# Redesigning a nanobody against a Paenibacillaceae kinase

The target, a kinase from Paenibacillaceae or possibly one domain of it: MTWNPGDIVRVSHKTGEYLTEVLENHGEKLLVKVMAVTKYPTQGDLHNPLEVDVPLFHQRPALSYMEKIMVPAQSVIRYNGALPDYKESAKAALEREMEKLRKTVRWAERCLVELEQMYKETFTNGQ

The starting nanobody (VHH): QVQLVESGGGLAKPGGSLRLSCVATGTIDGVYDMGWYRQAPGKDRELVAEIINGTEILYADSVKGRFTISRDDAKNAVYLQMSDLKSEDTAVYYCNIDISYNDLVYDNDPRYWGQGTRVTVSS

Folding the sequences together gives this model.
Amino acid sequence: MTWNPGDIVRVSHKTGEYLTEVLENHGEKLLVKVMAVTKYPTQGDLHNPLEVDVPLFHQRPALSYMEKIMVPAQSVIRYNGALPDYKESAKAALEREMEKLRKTVRWAERCLVELEQMYKETFTNGQ
Amino acid sequence: QVQLVESGGGLAKPGGSLRLSCVATGTIDGVYDMGWYRQAPGKDRELVAEIINGTEILYADSVKGRFTISRDDAKNAVYLQMSDLKSEDTAVYYCNIDISYNDLVYDNDPRYWGQGTRVTVSS
Repeated sequence: MTWNPGDIVRVSHKTGEYLTEVLENHGEKLLVKVMAVTKYPTQGDLHNPLEVDVPLFHQRPALSYMEKIMVPAQSVIRYNGALPDYKESAKAALEREMEKLRKTVRWAERCLVELEQMYKETFTNGQ
Repeated sequence: QVQLVESGGGLAKPGGSLRLSCVATGTIDGVYDMGWYRQAPGKDRELVAEIINGTEILYADSVKGRFTISRDDAKNAVYLQMSDLKSEDTAVYYCNIDISYNDLVYDNDPRYWGQGTRVTVSS
């Protein structure tokens, strides 16, 4: 596989996903620059997933427009099409991530209501 | 765990049509982004079409105007309608779905690749 400057590749980076332009081929790694956001990064401590009580709960922004990163060459997927606008794609990705999280929160709250009622009826009601 | 079942591949003549289907089965909460990729022998895997961020659609230039991606959320399915097929469309086509179980579950490897469905376009 030969990757050339100007090629567009889909990459994953620290839970975010991006469309990027290849700048340099270093063999096993590629230097790329960010052109669009296709998935917003996961928030928090990536080494302690689902943990709220961690020493530092990281705010994790998407990579910036034209930000350069090194990625493994074998991890990229060719994309030969139109690039979305960076700002619009980043906004949409962030909004989508918030929507997913709000939905999960509502679901979890609903589950707790049912479990608390079940617990009350089973173990404490009439106790 | 999610399983992806691709179907609809086969042999077509140039100018012909095929419709690829991908159905996600199993536990599928939180599945939002869906797409089609392809790999021809000796070539890189490439993104063909993908619905991203819920609404935006990416198409490779080589398929724009000829292929249409769509989704059926009730069936957890994504489709690729392929028209005006060309010999260069010959490849194994893979469905890929962002399988983040839900927004609270961290997953550094969010995409799975199935066995694919072969499309052969020859005269």

The site combined a target helix bearing A92, A93, R96 and K100, strands bearing R10, E17, T38 and K39, and a loop running from I77 to P84. The nanobody engaged it through both CDR loops and framework. Residues are numbered sequentially along each chain, not by an antibody scheme.

All structures and binding effects here were model predictions, and experiments might show otherwise. Each variant was compared with the baseline, the best design up to that point.

## R to S at position 111

This CDR3 change was predicted to be deleterious. Nanobody R111 had formed a salt bridge with target E17, despite lying near the like-charged R10. The serine variant could not be placed reliably on the target, suggesting that the bridge outweighed the repulsion. Arginine stayed.

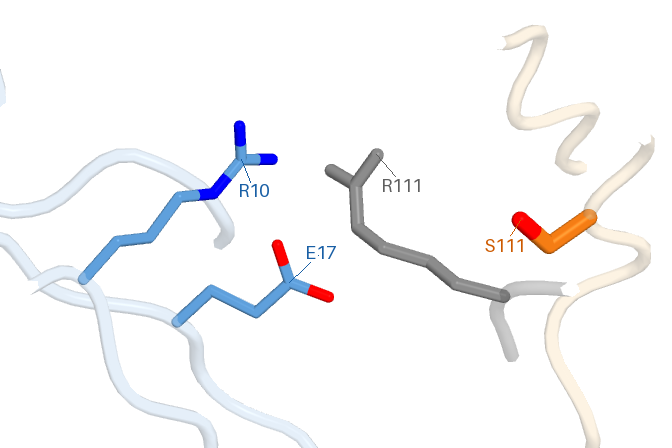
R to S at position 111 beside target R10 and E17, with the old side chain gray, the new one orange and target residues blue. In every panel, a dashed line is a polar contact in that particular model; the discussion ignores those that don't recur across predictions.

## E to I at position 56

With isoleucine at this CDR2 position, the nanobody was expected to be a much stronger binder. Glutamate had rested against target P84, whereas isoleucine reached both P84 and S89. A branched hydrocarbon probably suited this uncharged patch better than a carboxylate, which is costly to strip of water. Nanobody N53 also gained a hydrogen bond to the backbone of target T38. The variant became the baseline.

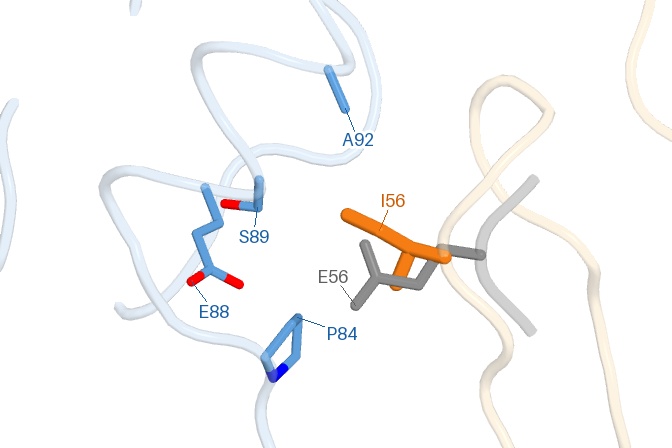
E to I at position 56, with target P84, S89 and A92.

## V to I at position 31 and Y to W at position 101

Together, these CDR1 and CDR3 changes were predicted to be beneficial. Nanobody residue 31 withdrew from target E99 and K100 and only grazed R96. Residue 101 moved from target L50 and T104 to K100 and K103, whose long side chains can lie against an aromatic ring. Nanobody D29 gained a backbone hydrogen bond to target K103. Neither change could be credited separately, and both were carried forward.

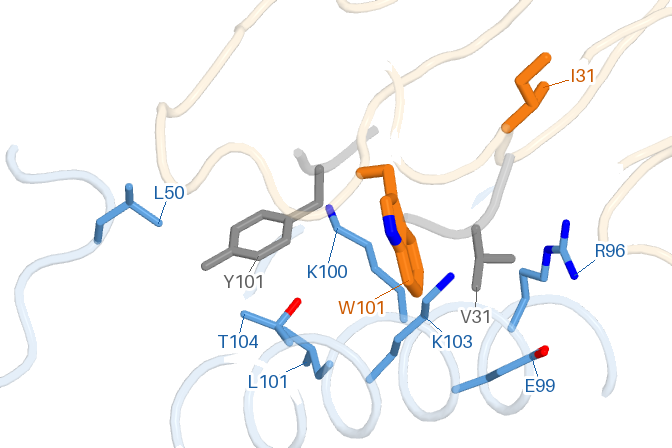
V to I at position 31 and Y to W at position 101, with target R96, K100 and K103.

## N to A at position 53, L to V at 58, W to E at 101 and N to S at 102

This variant was expected to be a much weaker binder, and no dependable complex emerged. It shortened nanobody L58, which had nestled against target L19, Y79 and P84, and replaced the tryptophan ring with a charge. Either might have hurt, but the causes were inseparable. The baseline stood.

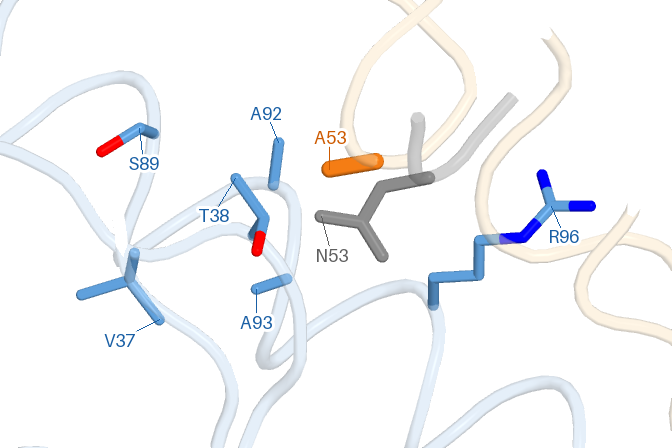
N to A at position 53, with target T38, A92, A93 and R96.

## Y to N at position 32

Asparagine at this CDR1 position was predicted to be deleterious. Tyrosine had lain against target K39, R96 and K100 while hydrogen bonding to E97. Asparagine still bonded to R96 and touched K100 but lost K39 and E97. Apparently the smaller amide could not replace a broad ring with a polar tip, and tyrosine was retained.

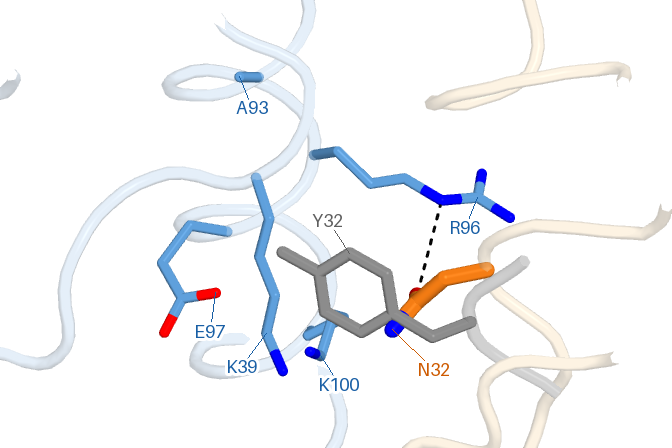
Y to N at position 32, with target K39, R96, E97 and K100.

## D to N at position 33, N to Y at 53, I to L at 56 and S to R at 100

The prediction for this combination was strongly deleterious. Nanobody Y53 touched only target R96, giving up T38, A92 and A93, and L56 left target S89. Nanobody R100 lost serine's hydrogen bonds, perhaps repelled by the target lysines, and N33 found no lasting partner. None of the changes was kept.

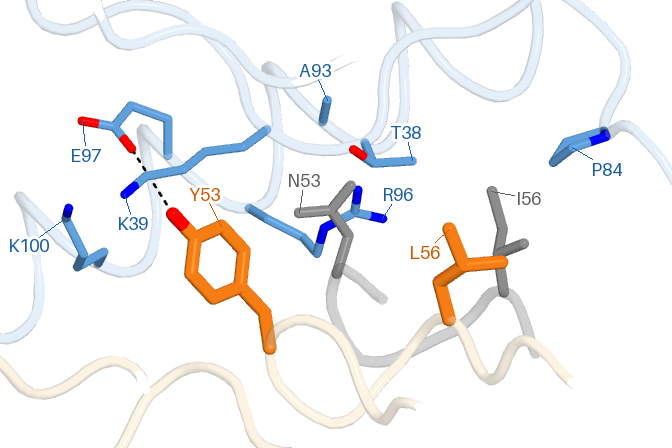
N to Y at position 53 and I to L at position 56, with target T38, P84, A93 and R96.

## L to V at position 58, W to E at 101, N to S at 102 and P to V at 110

A much weaker binder was expected here, and the variant was set aside. Nanobody P110 and N102 had only brushed the target, whereas L58 and W101 had packed against it. As before, replacing those larger residues coincided with an uncertain binding orientation, although no single change was isolated.

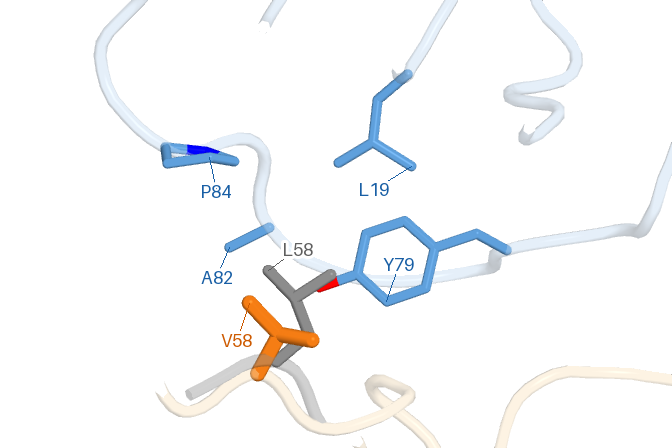
L to V at position 58, laid onto the earlier design's pose, with target L19, Y79 and P84.

## G to F at position 30 and N to S at position 53

This pair was predicted to be neutral. In CDR1, phenylalanine covered target R96, E99 and K100, where glycine had made no stable contact. In CDR2, serine exchanged a hydrogen bond to the target T38 backbone for one to A93. Nanobody S100 lost its hydrogen bonds, so gains and losses may have cancelled. The baseline was unchanged.

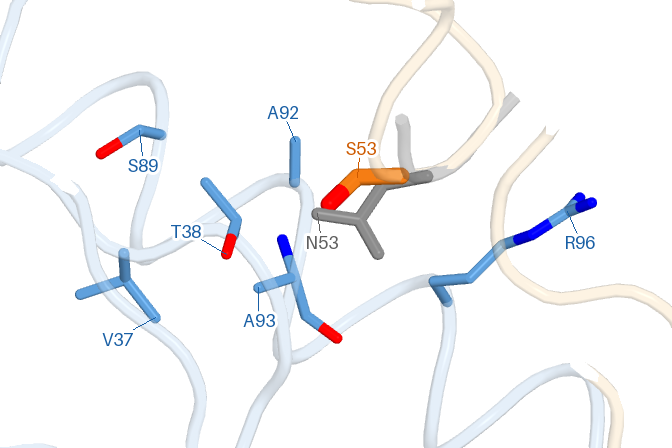
N to S at position 53, with target T38, A92 and A93.

## I to E at position 31, Y to A at 32, S to K at 100 and L to N at 104

The resulting nanobody was expected to be a far weaker binder and was dropped. Its E31 formed a salt bridge with target R96 but approached the like-charged E99. Its A32 lost all of tyrosine's contacts, K100 lacked serine's hydrogen bonds, and N104 left target W107. The new bridge evidently could not compensate.

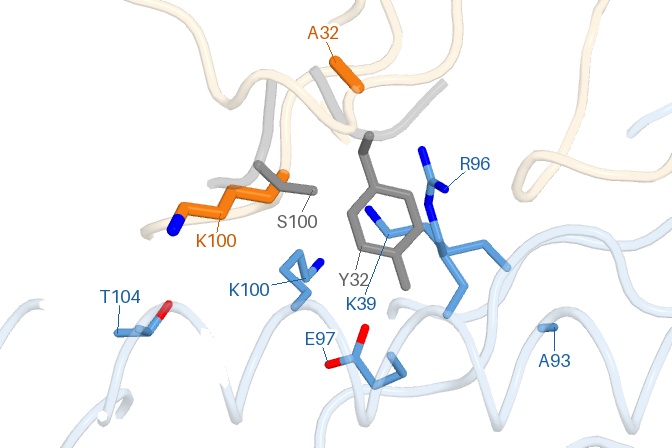
Y to A at position 32 and S to K at position 100, with target K39, R96, E97 and K100.

## D to Y at position 98

Tyrosine at this CDR3 position was predicted to be deleterious. Aspartate had formed a salt bridge with target K39 while lying near the acidic E17. Tyrosine merely packed against K39, and nanobody D29 and Y32 lost backbone hydrogen bonds. In this setting, relief from repulsion seemed insufficient repayment, so aspartate remained.

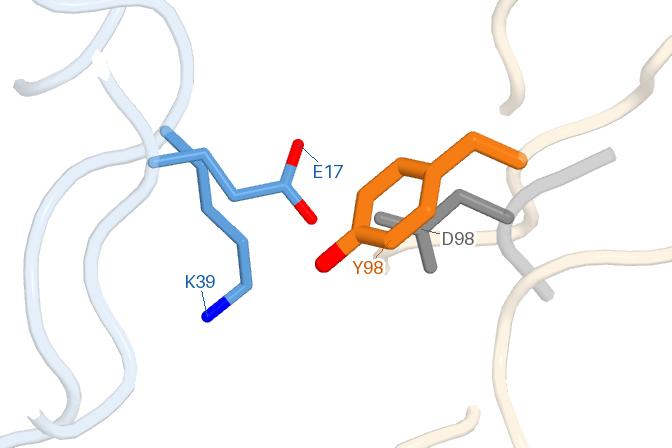
D to Y at position 98, with target E17 and K39.

## D to N at position 33

This CDR1 change was expected to yield a weaker binder. Aspartate had only skimmed target T38 and R96, while asparagine hydrogen bonded to the T38 backbone. However, nanobody D29 and W101 lost their hold on target K103, and Y32 lost its backbone bond to target R96. These indirect costs may have dominated, and the baseline held.

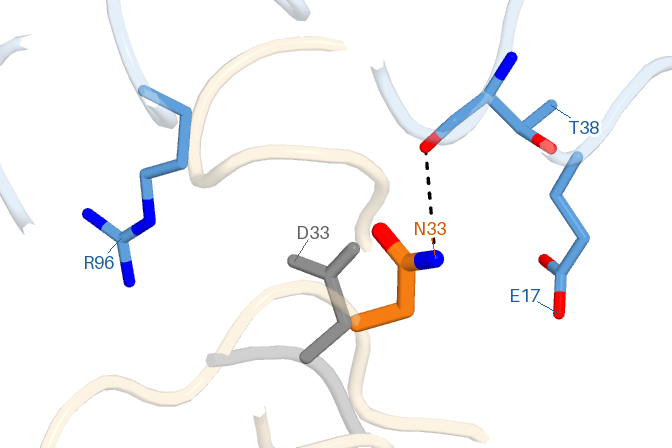
D to N at position 33, with target T38 and R96.

## G to F at position 30, D to N at 33, N to S at 53 and D to Y at 98

In combination, these changes were predicted to be beneficial, and the variant became the baseline. Nanobody F30 covered target R96, E99 and K100, and Y98 packed against both target E17 and K39. Nanobody N33 bonded to the target T38 backbone, which residue 53 had released in favor of A93.

The parts had been neutral or deleterious in earlier predictions, so their effects apparently depended on one another. Possibly serine freed T38 for asparagine, while removing both aspartates eased repulsion near target E17.

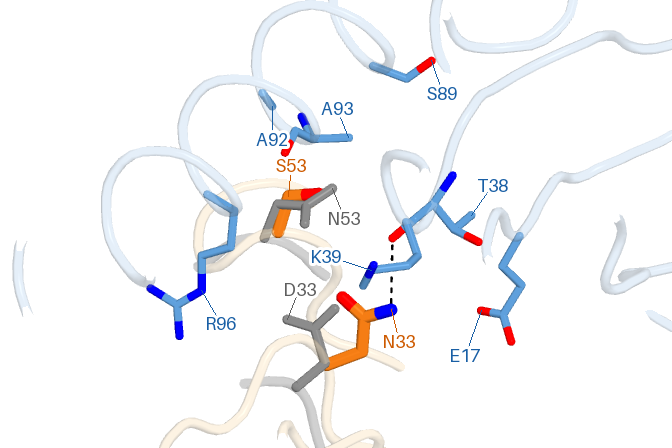
D to N at position 33 and N to S at position 53, with target T38, A92 and A93.

## F to I at position 30

Isoleucine here was expected to make a weaker binder. It kept target E99 and K100 and reached K103 but left R96, and nanobody D29 lost its bond to target K103. A flat ring probably covered this helix face better than a branched chain. Phenylalanine stayed.

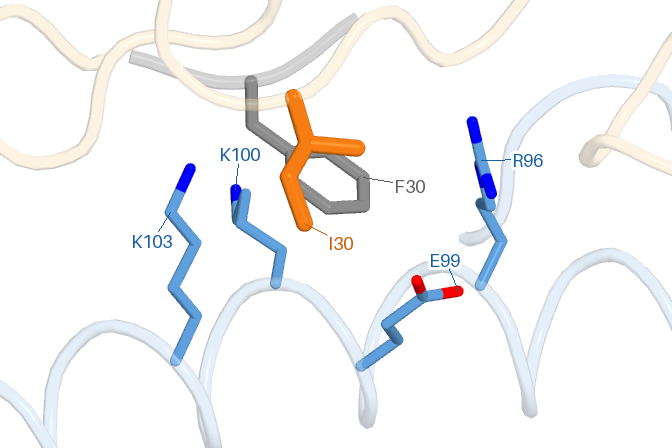
F to I at position 30, with target R96, E99, K100 and K103.

## F to D at position 30, I to N at 31, Y to F at 32 and E to A at 50

These changes were predicted to be strongly deleterious, leaving no trustworthy model of the complex. They removed the ring at nanobody position 30, the hydroxyl at 32, and E50's salt bridge to target R10. Their individual costs were unresolved, and none was adopted.

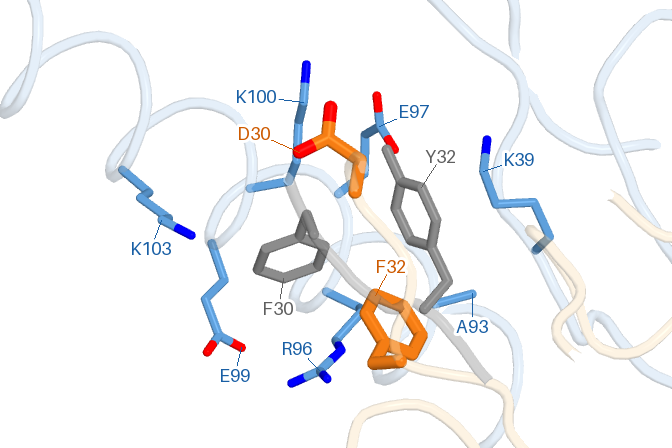
F to D at position 30 and Y to F at position 32, laid onto the earlier design's pose, with target R96, E97 and K100.

## F to I at position 30, Y to L at 32, S to M at 53 and L to P at 58

A far weaker binder was also expected from this set, which could not be positioned with confidence. Both CDR1 rings were lost, methionine might have crowded target A92 and A93, and proline might have distorted the nanobody strand facing target Y79. The baseline was retained.

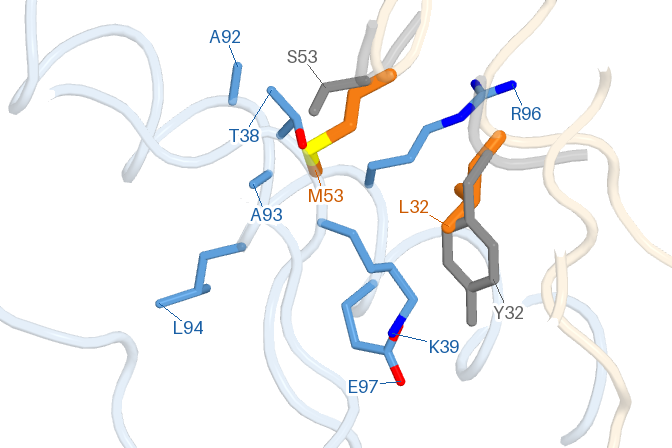
Y to L at position 32 and S to M at position 53, laid onto the earlier design's pose, with target K39, A92, A93 and E97.

## F to D at position 30, Y to Q at 32, Y to W at 59 and Y to I at 106

This variant was predicted to be deleterious and was not kept. Nanobody D30 formed a salt bridge with target R96, and Q32 preserved the hydrogen bond to target E97, but neither packed against target K100. Nanobody W59 maintained its backbone bond to target Y79, and I106 made little contact. Polar pairing seemingly did not replace aromatic coverage.

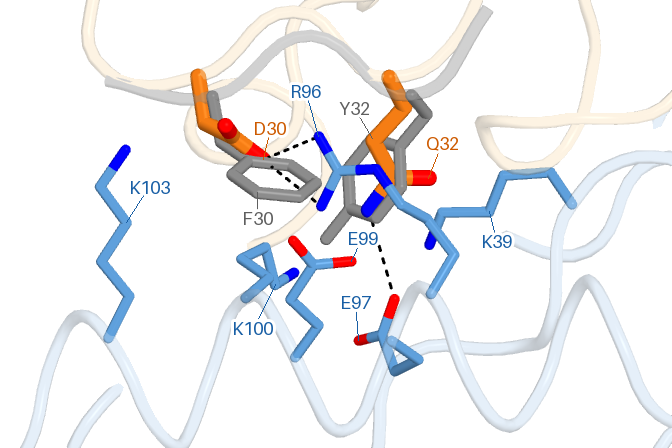
F to D at position 30 and Y to Q at position 32, with target R96, E97 and K100.

## S to N at position 53

Restoring asparagine was predicted to be neutral. It traded serine's bond to the target A93 backbone for one to T38 and packed against A92, A93 and R96. The arrangements appeared interchangeable, which argued against serine being needed to free T38. Serine remained.

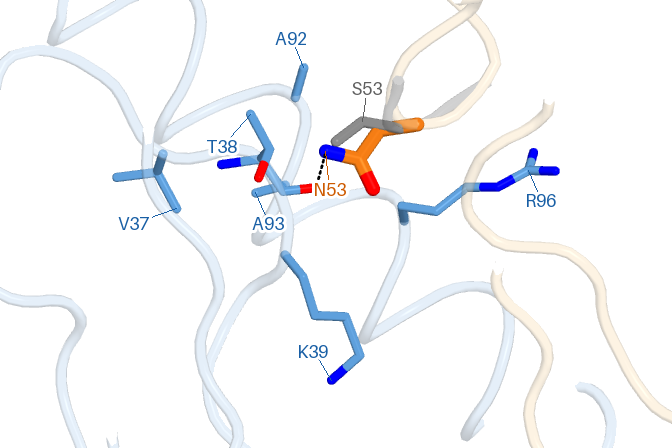
S to N at position 53, with target T38, A92, A93 and R96.

## S to A at position 53

With alanine, the nanobody was expected to bind about as well as the baseline. It touched target A92 and R96 without hydrogen bonding, suggesting that a small residue sufficed here. The baseline kept serine.

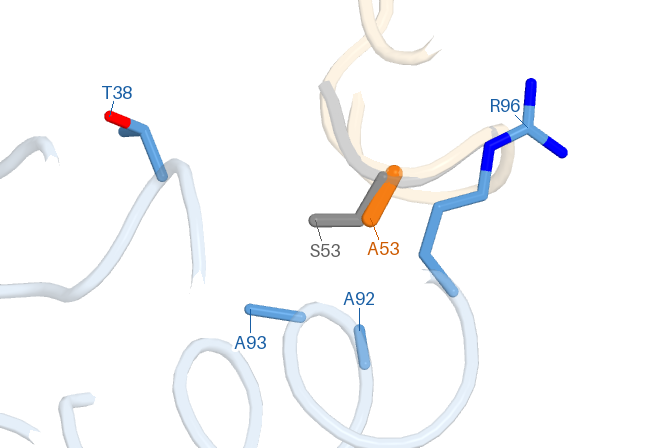
S to A at position 53, with target A92, A93 and R96.

## The final design

The best design overall: QVQLVESGGGLAKPGGSLRLSCVATGTIDFIYNMGWYRQAPGKDRELVAEIISGTIILYADSVKGRFTISRDDAKNAVYLQMSDLKSEDTAVYYCNIYISWNDLVYDNDPRYWGQGTRVTVSS

It carried F30, I31, N33, S53, I56, Y98 and W101, had a confidently modelled interface, and was expected to be a much stronger binder than the starting nanobody.

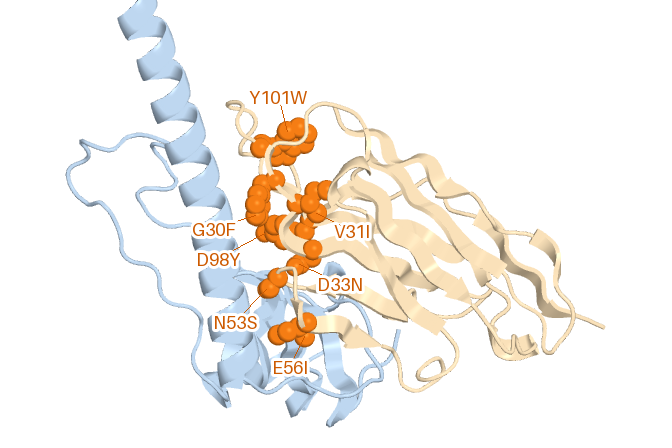
The final complex, with the target pale blue, the nanobody pale orange and side chains that differ from the start shown as orange spheres.

## What this target wants from a binder

The predictions favored aromatic nanobody residues against the target's long, charged helix side chains: phenylalanine at 30 and tyrosine at 32, the latter also bonding to target E97. They favored isoleucine over glutamate at 56, beside target S89 and A92, and tolerated serine, alanine or asparagine at 53. Nanobody N33 and Y98 were favored only in combination, alongside F30.

The modelled interface also rested on nanobody R111 pairing with target E17, E50 with target R10, and L58 packing against target L19, Y79 and P84. Nanobody L47, Y59 and D61 held the target's R78 to N80 stretch through backbone hydrogen bonds. Of these positions, only 111 was changed alone.

The predictions argued against removing the rings at 30 and 32, replacing R111 with serine, or assuming that a new salt bridge or hydrogen bond would repay the contacts lost around it.